Mutational analysis of a minibinder designed against MraZ

The target is the transcriptional regulator MraZ from a Chloroflexota bacterium, with this sequence: MVAFGSDVGGNGAESHAIPSQGRAVYLYGTFEHSMDDRGRVAVPAAFRRELLDGGVLRPAEDGCLELYTHESFTAKTEEVLGDSDTRTRIGRQRRRTFLSRAHGFQQLDRQGRIVIPPEMREHAGLDGRVVLVGLGDYVELWDLELWESADRDAEAAVAEGDA

The starting design is a helical minibinder of 86 residues: LYVFRAYRRLLRVKSAVLRRGLPRPSPAAEEYGSLYDKAAYHFKRFRRAYRSGASPEELERLGREFLEAAREAREYGERELRRRRQ

The predicted pose of the binder on its target:
Amino acid sequence: MVAFGSDVGGNGAESHAIPSQGRAVYLYGTFEHSMDDRGRVAVPAAFRRELLDGGVLRPAEDGCLELYTHESFTAKTEEVLGDSDTRTRIGRQRRRTFLSRAHGFQQLDRQGRIVIPPEMREHAGLDGRVVLVGLGDYVELWDLELWESADRDAEAAVAEGDA
Amino acid sequence: LYVFRAYRRLLRVKSAVLRRGLPRPSPAAEEYGSLYDKAAYHFKRFRRAYRSGASPEELERLGREFLEAAREAREYGERELRRRRQ
């Protein structure tokens, strides 16, 4: 009778496991947190490690806020602005549009929260409940009610797409 | 709800106005600010009623007040943005 062996290995074999040195940071999931009257929102535990050393908030044209790590913001800036020429009016305007409203922060507070500046709260219509959505290398922050409204509009557009 | 869609559009127009910058101070910047503040006031009233479970009739009334103010602010802002492009 041939037994199918269980070859649970020598200790040295696991030392060849690839460390996560090639891992991409990948933020995903949808989370709902409350914003307090000072504009503080807890970062979900799933995103918190990547933001311990701070990051960047910026307003997005579609009515949300974008939350980046410093590393992902640098990469996004190069992607969006790498071909801009600051010697030209158009190049300077592109940089101004993207960068001038960005807000950097150095660290989360002791409760793992970020402070959202008043002008950004107004930009995204934030009032009470906030939805944080991981999109790989950055996070979107939406007002809950506006998020639900946008999701309903997207579903309606898909249903009407066969015209 | 179409009130929330109108609010999202109002916010997008305000963002565009801030990005392109009306001269400050100026009559256009003051007029837009006033129209936006009125729309924002009406939305806040609607949102409060919505969260407290107000009757459909009250929500419809408050929603119409918002929609009218929001349209006025949005149309003014869009006209000023078009004027600046010329």

The site on MraZ combines a small hydrophobic patch, around L146 and W142, with many acidic residues, including E61, E119, E122, D127, D143, E145 and D153. The binder's first helix lays F4, Y7 and R8 against target L146, while its second helix offers Y36 to target E122, and R47 and R51 to the acidic cluster around target E145. All structures and binding changes described here are computed predictions rather than experimental observations. Each variant is made from, and compared with, the best design so far, called the incumbent.

The first variant combines Y7L, K14Y and S15F in the first helix. Binder Y7 rests against target G125 and L146, K14 forms a salt bridge with target E122, and S15 hydrogen bonds to target R101. The calculation strongly disfavors the variant, which can no longer be placed reliably on MraZ. Giving up an aromatic contact, a charge pair and a hydrogen bond together may be too costly, but no single mutation can be blamed.

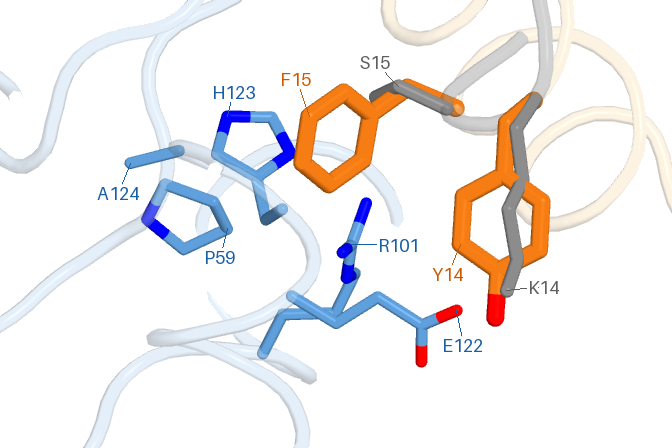
S15F and K14Y are laid onto the earlier pose near target R101 and E122, with old side chains in gray, new ones in orange and target residues in blue. Throughout, dashed lines are the polar contacts of just the one model drawn; the description keeps to bonds found in a majority of the models.

The second variant carries L1M, L11H and R20N. The original residues make only glancing contacts: L1 with target R152, L11 with target E122 to G125 and L146, and R20 with target Q93. By the score, the variant is far inferior, and no dependable binding mode emerges. A polar histidine may be poorly suited to the edge of the hydrophobic patch, although its effect is not isolated.

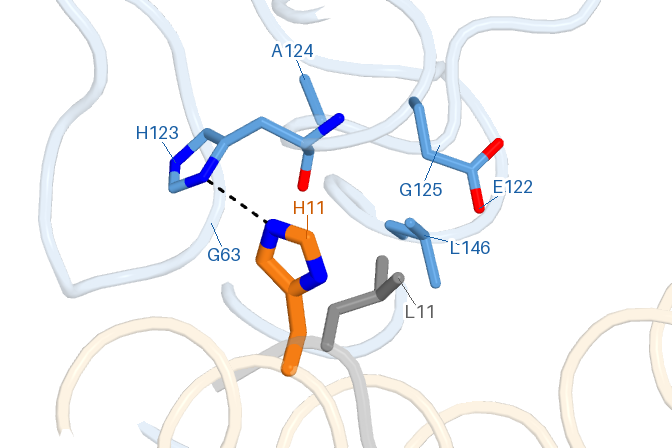
Binder L11H is shown among target G63, E122 to G125 and L146.

Y36H alters a second-helix tyrosine that lies against target E122 and hydrogen bonds to it. The calculation is essentially indifferent, and the starting design stays. Histidine only grazes E122, which suggests that the tyrosine's hydrogen bond contributes little in this setting.

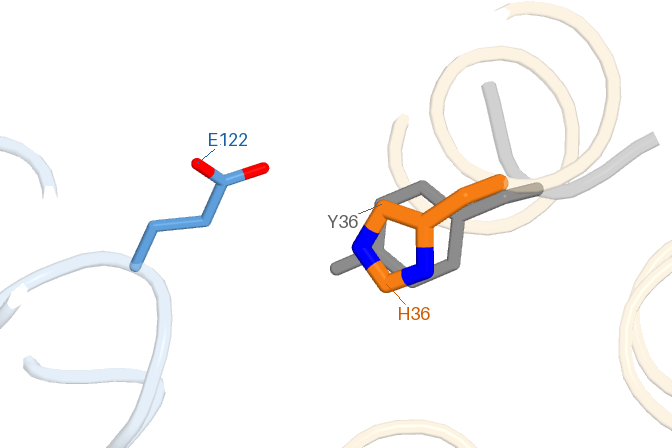
Binder Y36H is shown beside target E122.

F4Y adds a hydroxyl to the first-helix ring that sits against target L146 and S149. It is disfavored by the calculation. The tyrosine keeps those contacts and also packs against and hydrogen bonds to target E145, so the contacts alone do not explain the loss. Stripping water from the hydroxyl and carboxylate may cost more than their bond returns.

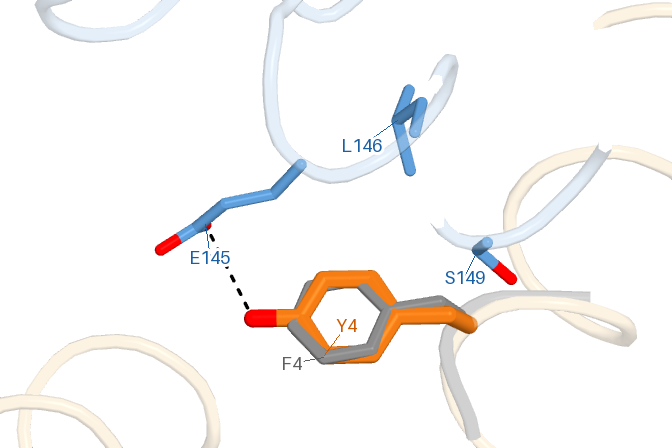
Binder F4Y is shown with target E145, L146 and S149.

The next variant joins R5S, Y36F and Y50R. Binder R5 forms a salt bridge with target D153, Y36 bonds to target E122, and Y50, in the second helix, lightly touches target E145. This combination is inferior by the score. Binder R50 gains a salt bridge with E145, but S5 only brushes target S149 and D153, and F36 has no persistent contact. The lost pairing with D153 is one plausible cause among the three changes.

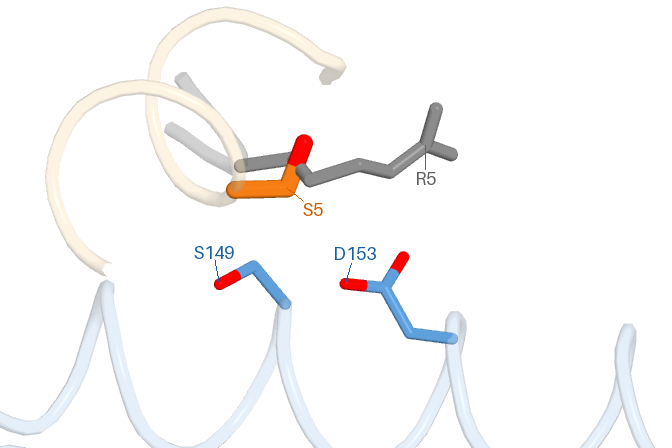
Binder R5S is shown with target S149 and D153.

F4M, R5K and Y36W together replace the binder's ring on target L146 and S149, its arginine paired with target D153, and its tyrosine on target E122. The calculation disfavors the set. Binder M4 lies against target E145 and L146, and W36 preserves the tyrosine's interactions, but K5 fails to keep the salt bridge. Binder D37 also comes close to the like-charged target E122. That repulsion, the shorter reach of lysine or the missing ring could each contribute.

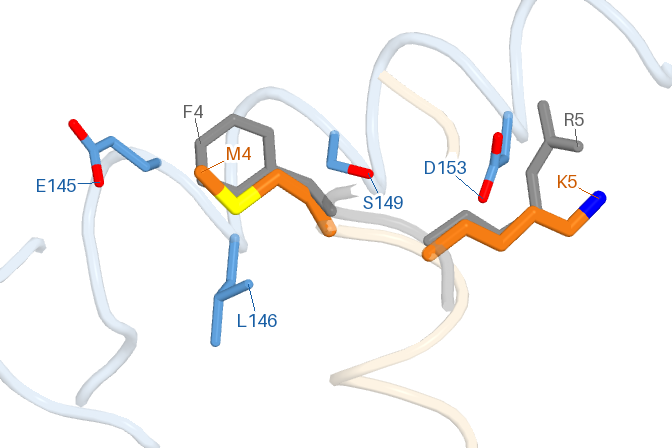
Binder F4M and R5K are shown with target E145, L146, S149 and D153.

F4K puts a lysine in place of the ring that contacts target L146 and S149. The result is far inferior by the score, with no reliable placement of the binder. Although target E145 is nearby, a positive charge apparently cannot substitute for a broad nonpolar surface on L146.

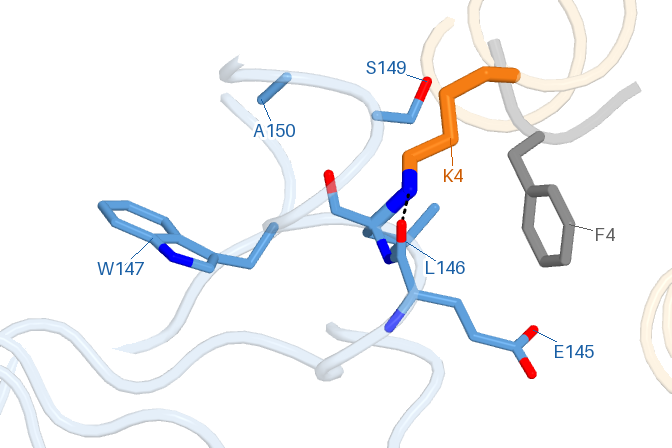
Binder F4K is shown with target E145, L146, W147, S149 and A150.

R8V replaces a first-helix arginine that lies along target L146 and A150, hydrogen bonds to target S149 and pairs with target D153. The variant is disfavored by the calculation. Valine retains only the L146 contact, the binder shifts, and its F4 loses touch with S149. The short, branched side chain probably offers too little packing to repay the lost interactions.

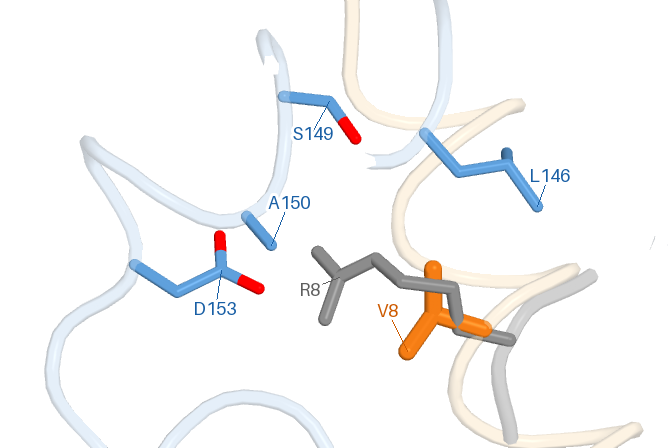
Binder R8V is shown with target L146, S149, A150 and D153.

R8L replaces the same arginine, with its contacts to target L146, S149, A150 and D153. The calculation favors this variant, which becomes the incumbent. Leucine packs against target W142 as well as L146, although the arginine's polar bonds are gone and binder F4 again leaves S149. The contrast with valine suggests that hydrophobic character is not enough: leucine reaches farther into the patch, and it is also generally better suited to a helix.

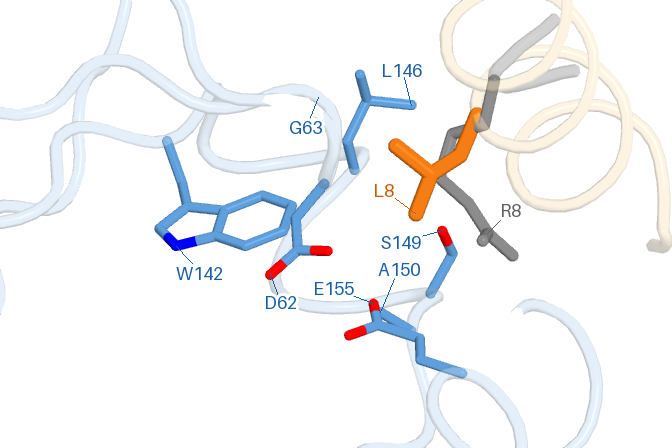
Binder R8L is shown with target W142, L146 and surrounding residues.

With L8 in place, R20G removes a first-helix side chain that has no lasting contact with MraZ in the incumbent. The variant is superior by the score and is carried forward. Glycine makes no lasting contact either, so the interface offers no direct explanation; a change in local backbone freedom is one possibility.

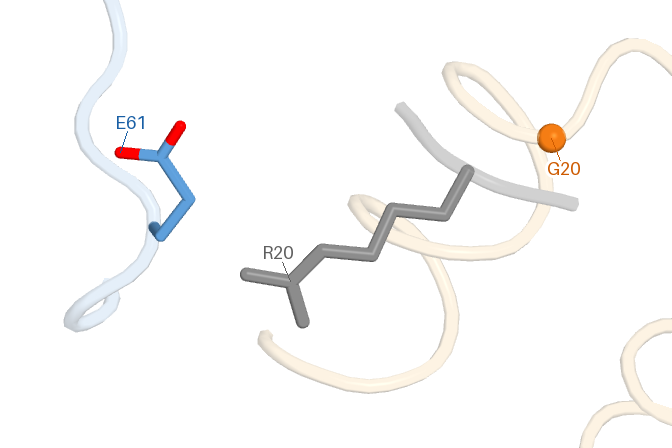
Binder R20G is shown with target E61.

F4Y is now made in the design carrying R8L and R20G, where binder F4 rests on target E145 and L146. The calculation disfavors it strongly. Tyrosine keeps both contacts and again hydrogen bonds to E145. A loss in both backgrounds suggests that this position tolerates a hydroxyl poorly, even when it finds a partner.

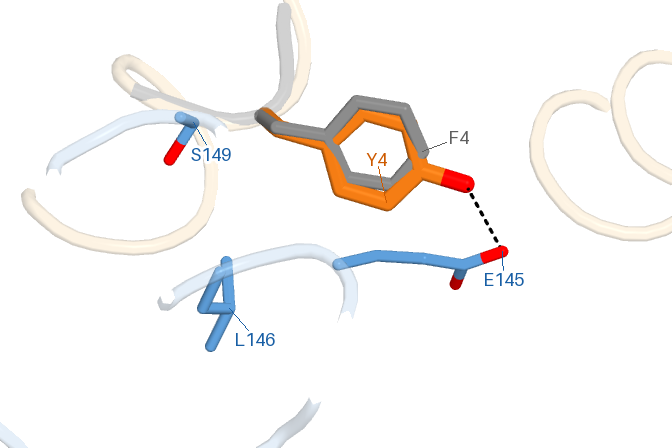
Binder F4Y is shown beside target E145, L146 and S149.

G63A adds a methyl group in the binder's third helix, at a glycine with no regular target contact. The variant is about level with the incumbent by the score and is not kept. Alanine also stays clear of MraZ, and its usual preference for helices brings no evident advantage.

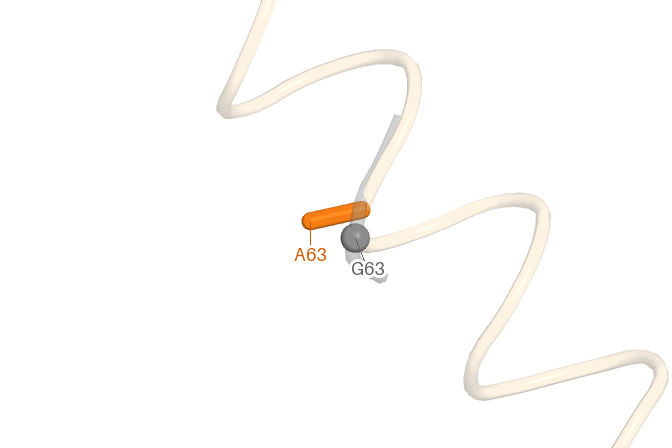
Binder G63A is shown, with no target residue close enough to be drawn.

Y50K changes the second-helix tyrosine that skims target E145. By the score it is far inferior. Lysine forms a salt bridge with E145, and the binder moves, pairing its K44 with target E122. Meanwhile, binder R5, Y7 and L8 lose their packing on target S149, G125 and W142, respectively. The new charge pairs seem to come at the expense of more valuable first-helix contacts. The earlier variant containing Y50R also gained a bridge to E145 and was disfavored.

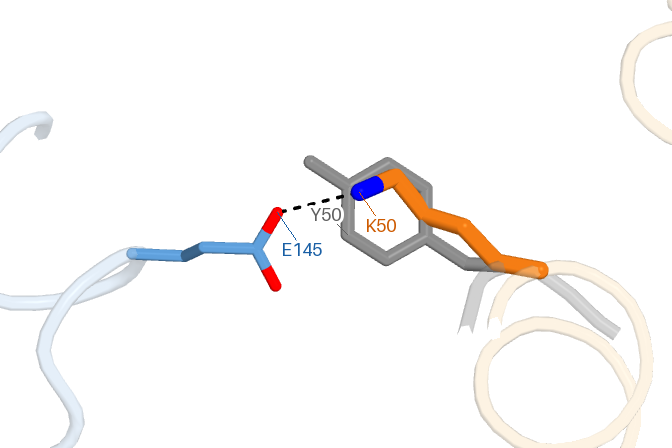
Binder Y50K is shown near target E145, with the old binder laid onto the new pose.

F4L exchanges the ring on target E145 and L146 for a branched aliphatic side chain. The variant is heavily disfavored by the calculation, and its position on MraZ becomes uncertain. Taken with the tyrosine, lysine and, less directly, methionine variants, this implies that binder position 4 needs phenylalanine's flat shape as well as its nonpolar character.

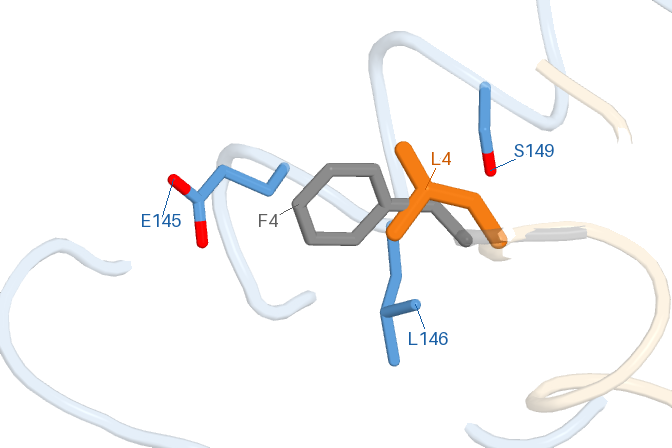
Binder F4L is laid onto the earlier pose beside target E145, L146 and S149.

Another variant combines L1N, K14R and Y76F. Binder L1 brushes target S149 and R152, K14 pairs with target E122, and Y76, in the third helix, has no sustained contact. The calculation favors the combination, and it becomes the incumbent. Binder N1 remains peripheral and F76 stays off the interface, while R14 forms its salt bridge with target E119. Binder Y36 regains its packing and hydrogen bond with E122, which had lapsed in the previous incumbent, and R5 loses its packing on target S149. The longer arginine may reach E119 and leave E122 to the tyrosine, but the gain cannot be assigned to one mutation.

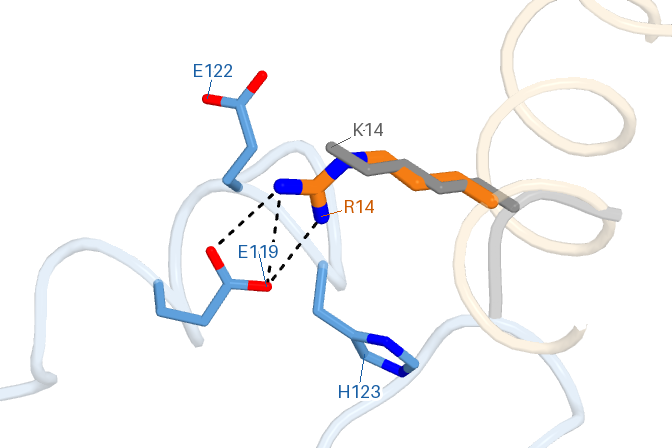
Binder K14R is shown with target E119, E122 and H123.

This design, carrying L1N, R8L, K14R, R20G and Y76F, is the best overall. It is far superior to the start by the score, and its interface is predicted with confidence. Its sequence is: NYVFRAYLRLLRVRSAVLRGGLPRPSPAAEEYGSLYDKAAYHFKRFRRAYRSGASPEELERLGREFLEAAREAREFGERELRRRRQ

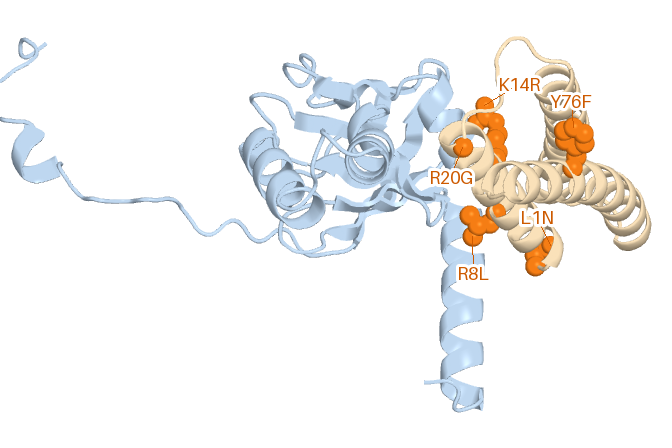
The final complex is shown with MraZ in pale blue, the binder in pale orange and the side chains that differ from the start as orange spheres.

The predictions favor a binder that covers target L146 with a hydrophobic helix face: phenylalanine at position 4, leucine at position 8 reaching target W142, and the retained Y7 beside target G125. Around this center, the best design meets the acidic surface with arginines. Binder R5 pairs with target D153 and R14 with target E119, while R12 bonds to the backbone of target D62 and R19 lies against target E61 and T97. From the second helix, R47 bridges to target D143 and E145, and R51 to target D127 and E145, although none of these arginines is tested alone. Binder Y36 engages target E122, but histidine serves about as well in the starting design.

The predictions argue against replacing binder F4, using a side chain as short as valine at position 8, or placing a positive charge at position 50. On this target, an added hydrogen bond or salt bridge is no assurance of better predicted binding, especially when the hydrophobic packing is disturbed along with it.